Fitting a helical minibinder to a RiboL-PSP-HEPN domain-containing protein

How can a small protein cover greasy side chains while accommodating the charges and amides scattered among them? That was the problem posed by this largely helical site on a RiboL-PSP-HEPN domain-containing protein from Bacteroidota. Burying hydrocarbon generally pays, but stripping water from a polar group costs energy unless a new partner takes its place.

The target had this sequence: MSDIIDRIYTNNSDLIKYLDDAKEPSYRIEAELNFKKGLLLSIASLFENKITILLTNFITKKTNSNDLVISFFNNKAIKRQYHTLFSWDSANANSFFGLFGNNFKNKMKERVRTEEKLDRAIKSFLELGNLRNQLVHKNFAEFSIDKTAKEIYDKFYEAKYFISELRSELENG

The binder, built from two helices, began as: HHDDDEDDEDDDEDEEEDEMRRDMRKHLKEFLEEFLRIFEKLLRRLERSGGGSDDKEEQLIKIMQKFLDEFEAIENPID

Co-folded model of the target and the binder:
């Protein structure tokens, strides 16, 4: 089953092909400029949801489903905290890793140093979040994204690796 | 600070996060409205062109319906 971002991206490719076949270059440009913003917002929403679920599952497993601990943790550290978890303008996630203690932070710093794929994944994840923050804080009509839709989509796939590796680390910790 | 009298339980006023989520929804709505305007213009262009457009019109409507379905799913995720 394809990811919802994959379906959204494919549907836009169908629209672009339609506009190319119909020889509508002005509508093609307009549609692509608008689509990049929709794609970015969709990716950001998906990642927020995945990180939130990942953290909730982490605390549920580590506390053996203790409802009082889970509720307290969710209400004080997860709900409405997503955007504070990362330094979006940074090239690394060290402040996020530090939330789990110095040992975990140092482990992840070493992994990033030796694993190029993980380093790219974290950078792509942070870049996408930074772009979303710019879009949210600026006038939608005036915000310009220098990346193409394909570049945004490629960064989404790189960033998915970070989500996957983070899940694995918290489950095995 | 009358909203704080609820002791921050189910009625907790998380104004900063709520504002950010409203802004994201506003931008998604603006994105969808712009795509619908593009589709409307394309449909009008097909109508002016006349016959032989049934296949092209059906294709355009199908693409439009997929966009609406997929972006509704993003706003109401079923995980």
């Amino acid at each position: 089953m394809s990811d919802i971002i994959d379906r959204i991206y494919t549907n836009n490719s169908d629209l672009i092909k339609y506009l190319d076949d119909a020889k509508e270059p002005s509508y093609r440009i307009e549609a692509e400029l608008n689509f990049k913003k929709g794609l970015l917002l969709s990716i950001a929403s998906l990642f927020e949801n995945k990180i939130t679920i990942l953290l909730t599952n982490f605390i549920t497993k580590k506390t053996n489903s203790n409802d009082l601990v889970i509720s307290f943790f969710n209400n004080k550290a997860i709900k409405r905290q997503y955007h504070t978890l990362f330094s979006w303008d940074s090239a690394n996630a060290n402040s996020f890793f530090g939330l789990f203690g110095n040992n975990f932070k140092n482990k992840m710093k070493e992994r990033v140093r030796t694993e190029e794929k993980l380093d790219r994944a974290i950078k792509s994840f942070l870049e996408l979040g930074n772009l979303r923050n710019q879009l949210v804080h600026k006038n939608f009509a005036e915000f310009s994204i220098d990346k193409t839709a394909k570049e945004i989509y490629d960064k989404f796939y790189e960033a998915k690796y970070f989500i996957s590796e983070l899940r694995s680390e918290l489950e095995n910790g | 600070h009358h909203d704080d009298d609820e002791d921050d339980e189910d009625d907790d006023e998380d104004e900063e996060e709520d504002e950010m989520r409203r802004d994201m929804r506003k931008h998604l709505k603006e994105f969808l409205e712009e795509f619908l305007r593009i589709f409307e213009k394309l449909l009008r262009r097909l109508e002016r062109s006349g016959g032989g457009s049934d296949d092209k019109e059906e294709q355009l409507i199908k693409i439009m319906q997929k966009f609406l379905d997929e972006f509704e799913a993003i706003e109401n995720p079923i995980d």

Nothing here was measured: the structures were predicted, and every outcome was inferred from them. In each trial, a script made swaps in the incumbent, the best binder so far. The swaps came in pairs, so their separate effects could only be inferred.

1. For the binder carrying D14A and I38M, predicted association with the target was favored over the starting design. Ala14 gave up a salt bridge to target Arg80 but still leaned on it. Met38 kept isoleucine's contacts with target Glu30 and Ala31 and also reached Leu15 and Tyr27. That longer, flexible reach may have outweighed the lost charge pair. Both swaps were kept.

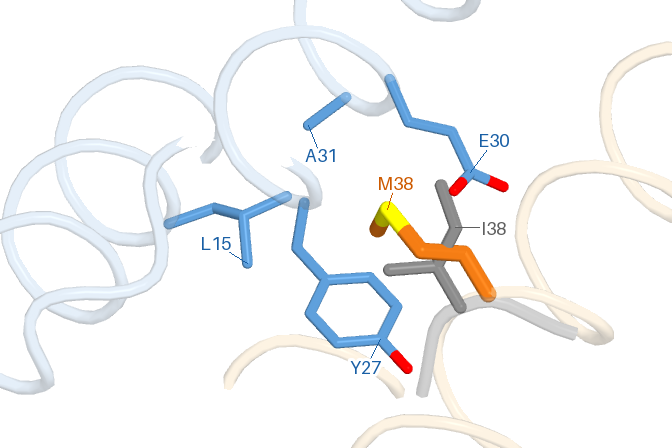
I38M is shown with the old side chain in gray, the new in orange, and target Leu15, Tyr27, Glu30 and Ala31 in blue. The close-ups each come from a single predicted structure, whose polar contacts are dashed; only those that persist from model to model count as bonds in the text.

2. The variant with D18H and D23W may well have bound less tightly than the incumbent, according to the prediction. Asp18 had formed a salt bridge with target Arg80, whereas His18 found no lasting partner. Position 23 left target Val136 for Ser45, Glu48 and Asn49. Losing the bridge or setting a bulky ring among polar groups could have been the cost.

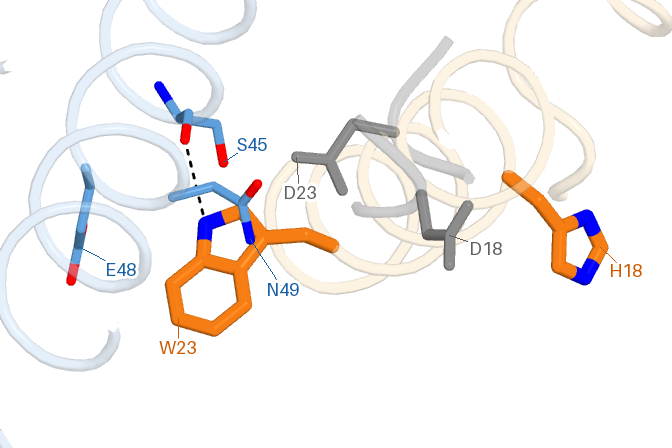
D23W and D18H appear with target Ser45, Glu48 and Asn49, the old binder overlaid on the new pose.

3. Next came E13Q with F67T: a predicted regression from the incumbent. Phe67 had rested against target Asn11, Asn12, Leu15 and Phe35, while the small threonine only grazed Asn11. Gln13 also let go of target Thr84. The missing ring seemed a plausible cause, though it was never removed alone.

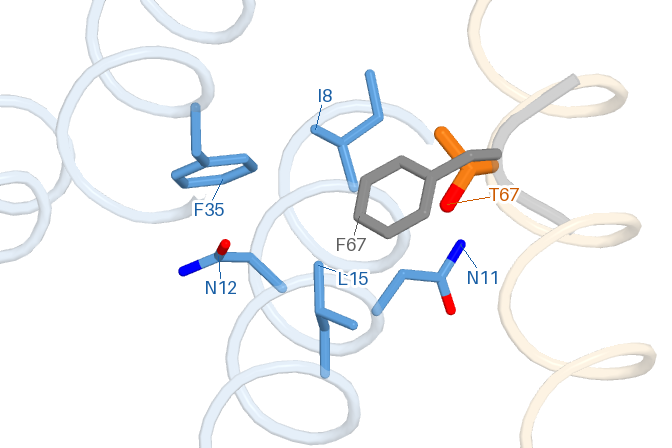
F67T is shown with target Ile8, Asn11, Asn12, Leu15 and Phe35.

4. Once L42G and L46H were introduced, the modelled interaction weakened sharply. Leu42 had lain against target Leu19 and Tyr27, and Leu46 had brushed target Tyr18. The variant could not be placed reliably, so its contacts were unknown. Glycine removes a nonpolar side chain and tends to loosen a helix, and either effect might have mattered.

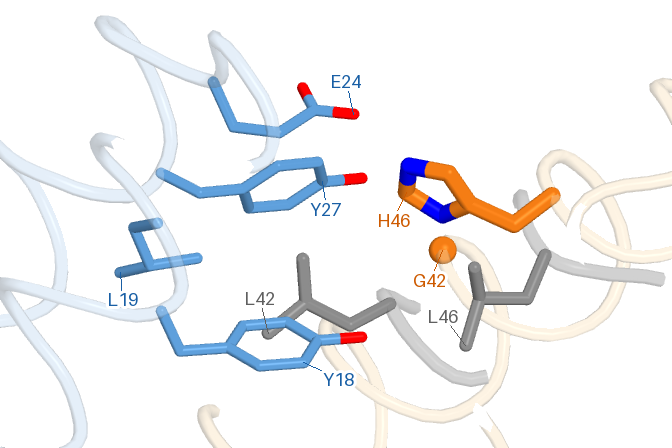
L42G and L46H are overlaid on the earlier design's pose, beside target Tyr18, Leu19, Glu24 and Tyr27.

5. With M24A and P77L, computed association was favored over the incumbent. Ala24 withdrew from target Ala44 and Ser45, only skimming Arg132 and Val136. Where Pro77 had made no stable contact, leucine met target Leu46 and Asn49. It may have both extended the interface and steadied the end of the second helix, although trimming position 24 could also have eased the fit. Both swaps were carried forward.

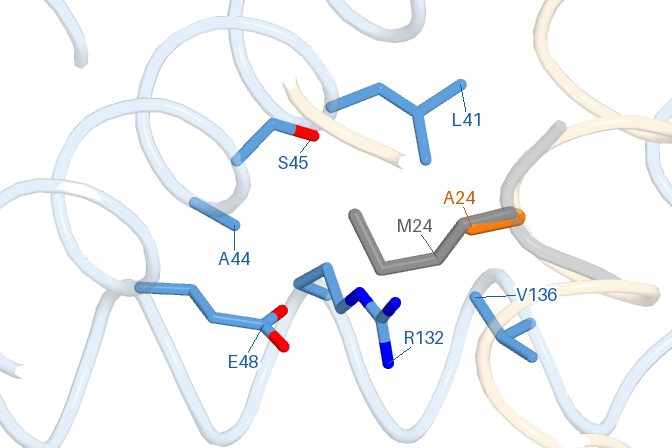
M24A appears among target Leu41, Ala44, Ser45, Glu48, Arg132 and Val136.

6. The F71Y and A73M variant was predicted to bind about as tightly as the incumbent, which stayed in place. Tyr71 touched target Ile8 and Gly38 just as phenylalanine had, and Met73 settled onto target Ile4, which alanine had scarcely reached. Binder Glu70 lost its salt bridge to target Arg7. These changes were perhaps minor, or cancelled out.

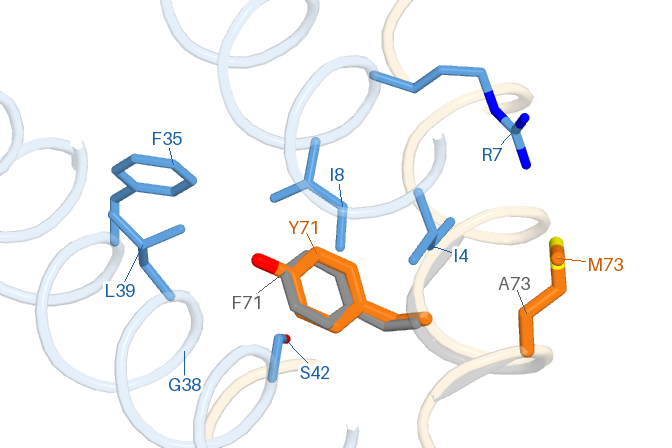
F71Y and A73M are drawn with target residues including Ile4, Arg7, Ile8 and Gly38.

7. Then came R45Y with I74S: a large computed regression. Tyr45 replaced a salt bridge to target Glu24 with a hydrogen bond. Ser74 hydrogen-bonded to target Ser42 but abandoned Ile4 and Ile8, which isoleucine had covered. The new hydrogen bonds apparently could not repay the loss of a charge pair and nonpolar burial.

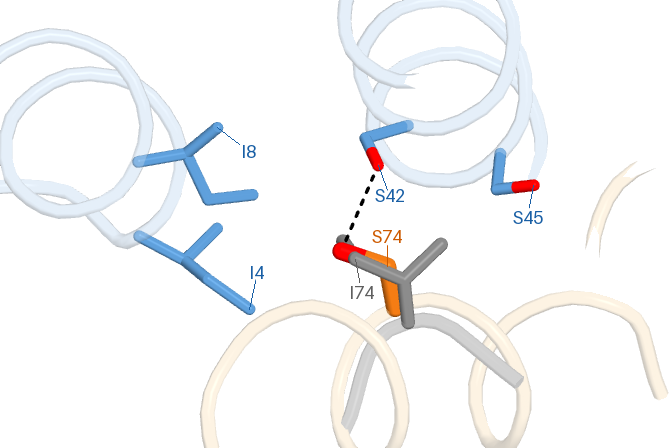
I74S is shown with target Ile4, Ile8, Ser42 and Ser45.

8. Once E30H and L60Y went in, the predicted interaction weakened. Position 30 still only brushed target Phe140, and position 60 still lay against target Tyr18, so the local contacts did not explain the result. Elsewhere, binder His27 lost its hold on target Leu135, including a hydrogen bond to the backbone.

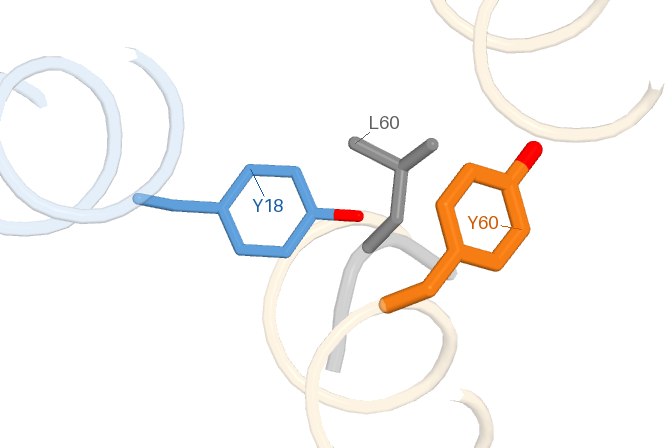
L60Y appears beside target Tyr18.

9. For the binder carrying E30P and F39Y, modelled association was strongly disfavored relative to the incumbent. Pro30 lost the glancing contact with target Phe140, while Tyr39 stayed on target Leu15. Proline lacks the backbone hydrogen that a helix needs, and a distortion might explain why nearby binder His27 left target Leu135. Tyrosine's hydroxyl may also have suited its greasy neighbor poorly.

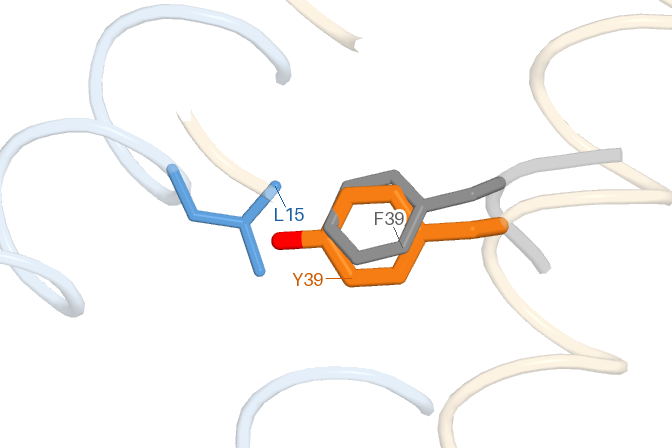
F39Y is drawn next to target Leu15.

10. The F35E and K56L variant may well have bound as tightly as the incumbent, by the prediction, and it was not adopted. Binder Phe35 had contacted target Leu15, Ala31, Asn34 and Phe35; glutamate offered just a hydrogen bond to Asn34. Position 56 remained on target Tyr18. The contacts left it unclear why so much packing could be spared.

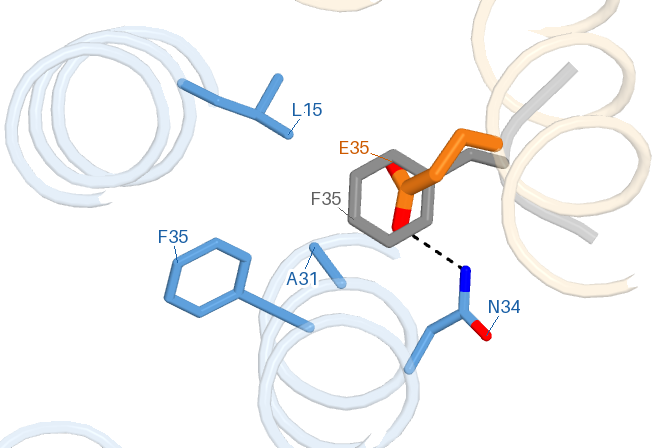
F35E is shown with target Leu15, Ala31, Asn34 and Phe35.

11. D23A with H27I followed: no predicted change from the incumbent, which was retained. His27 had touched target Leu135 and Phe140. Isoleucine gave up Phe140 and the hydrogen bond to the Leu135 backbone, but nestled against target Leu41, Leu135 and Val136. Ala23 also made firmer contact with that valine. Nonpolar gains seemed to balance the losses.

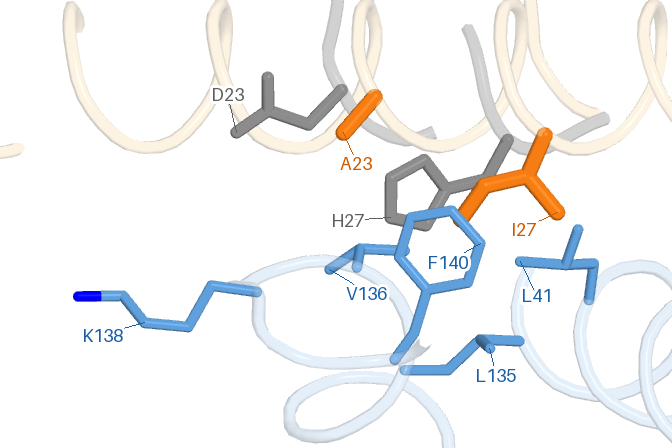
H27I and D23A appear with target Leu41, Leu135, Val136, Lys138 and Phe140.

12. Once H27F and E34S were introduced, the computed interaction strengthened. Phe27 lost histidine's hydrogen bond, but stayed against target Leu135 and Phe140 and added Lys37, Asn139 and Phe143. Ser34 removed a negative charge close to target Glu30. Broader aromatic packing, reduced repulsion or both could have helped, even as binder Phe67 slipped off target Asn11, Asn12 and Leu15. This variant became the incumbent.

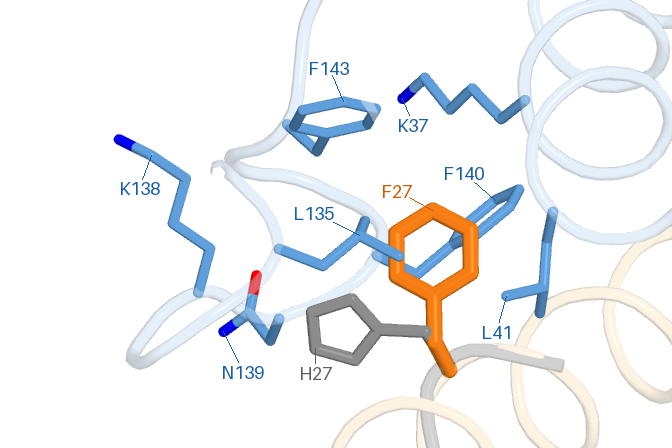
H27F is drawn with target residues including Lys37, Leu135, Asn139, Phe140 and Phe143.

13. With F27T and F39Q, predicted association was heavily disfavored relative to the incumbent. Thr27 touched target Leu41, Leu135 and Phe140 but no longer reached Lys37, Asn139 or Phe143. Gln39 lost phenylalanine's contact with target Leu15. Replacing both rings with polar groups probably left two nonpolar patches poorly covered.

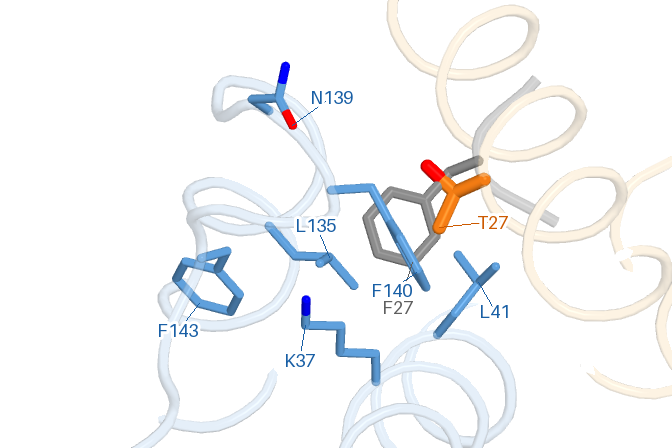
F27T appears among target Lys37, Leu41, Leu135, Asn139, Phe140 and Phe143.

14. The E30D and E70Q variant was expected to bind less tightly than the incumbent. Binder Glu30 had by now come to rest on target Phe140 and hydrogen-bonded to its backbone; aspartate, one carbon shorter, did neither. Gln70 kept target Ile8 and gained a hydrogen bond to Asn11, but left Ile4 and Arg7. Reach at one position and charge at the other may have mattered.

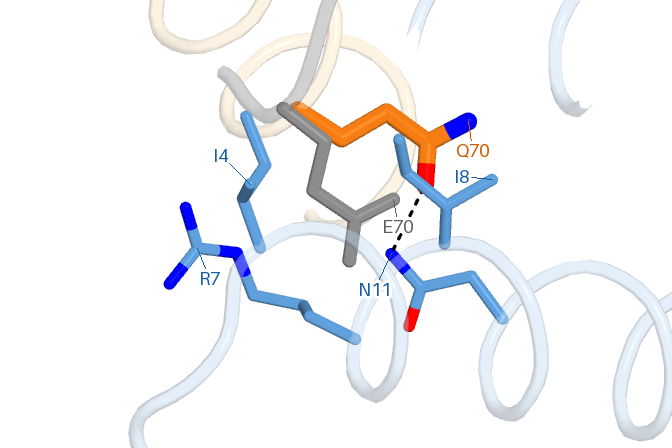
E70Q is shown with target Ile4, Arg7, Ile8 and Asn11.

15. Next was I63L with E70F: a steep predicted regression. Leu63 held target Asp14 and Tyr18 but lost Leu15 and a backbone hydrogen bond with Asn11. Phe70, like glutamine before it, kept target Ile8 while losing Ile4 and Arg7. Greasiness alone was apparently no substitute for a matching shape or charge.

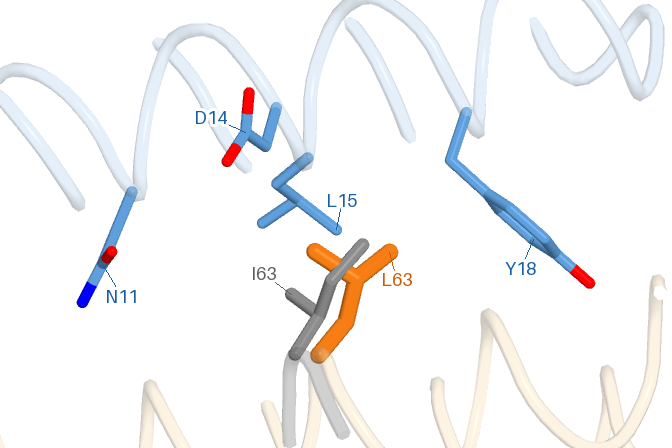
I63L appears with target Asn11, Asp14, Leu15 and Tyr18.

16. Once M20I and F27I went in, the modelled interaction weakened greatly. Ile20 kept target His83 but traded Asn133 and Val136 for His137. Ile27 again met target Leu41, Leu135 and Val136, forfeiting Lys37, Asn139, Phe140 and Phe143. Isoleucine had earlier appeared to match histidine here, but it was now replacing a ring that covered more of the target.

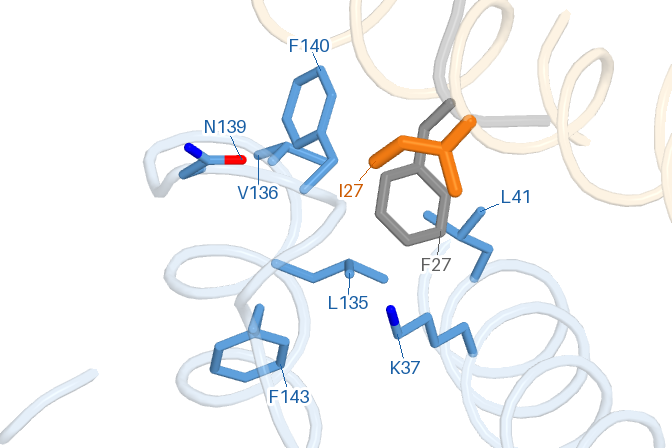
F27I is drawn with target Lys37, Leu41, Leu135, Val136, Asn139, Phe140 and Phe143.

The best design came from trial 12 and carried D14A, M24A, H27F, E34S, I38M and P77L. It was predicted to bind far better than the starting design, through a confidently modelled interface.

Its sequence was: HHDDDEDDEDDDEAEEEDEMRRDARKFLKEFLESFLRMFEKLLRRLERSGGGSDDKEEQLIKIMQKFLDEFEAIENLID

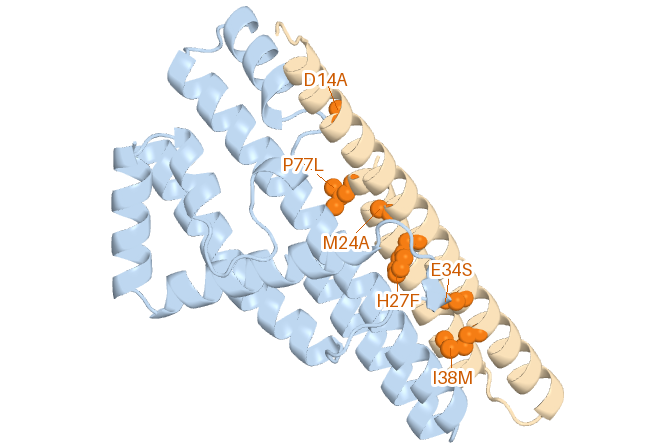
The final complex is shown with the target in pale blue, the binder in pale orange, and side chains changed from the start as orange spheres.

So what did this target want? With the caution that no swap was tested alone, the predictions favored well-fitted nonpolar side chains on both binder helices. On the first, that meant phenylalanine at 27 against target Leu135, Phe140 and Phe143, with methionine at 38, phenylalanine at 39 and leucine at 42 over target Leu15, Leu19 and Tyr27. On the second, it meant isoleucine at 63 and 74, facing target Leu15 and Ile8 respectively, and leucine at 77 beside target Leu46.

Around these, the predictions favored binder Asp18 opposite target Arg80, binder Arg45 opposite target Glu24, glutamate at binder positions 30 and 70, and small neutral residues at 24 and 34. Binder positions 35, 56, 71 and 73 tolerated the swaps tried. The predictions disfavored designs that put glycine or proline inside the first helix, exchanged the nonpolar residues at 27, 39, 67 or 74 for smaller polar ones, or replaced Met20 or Ile63 with a differently branched side chain.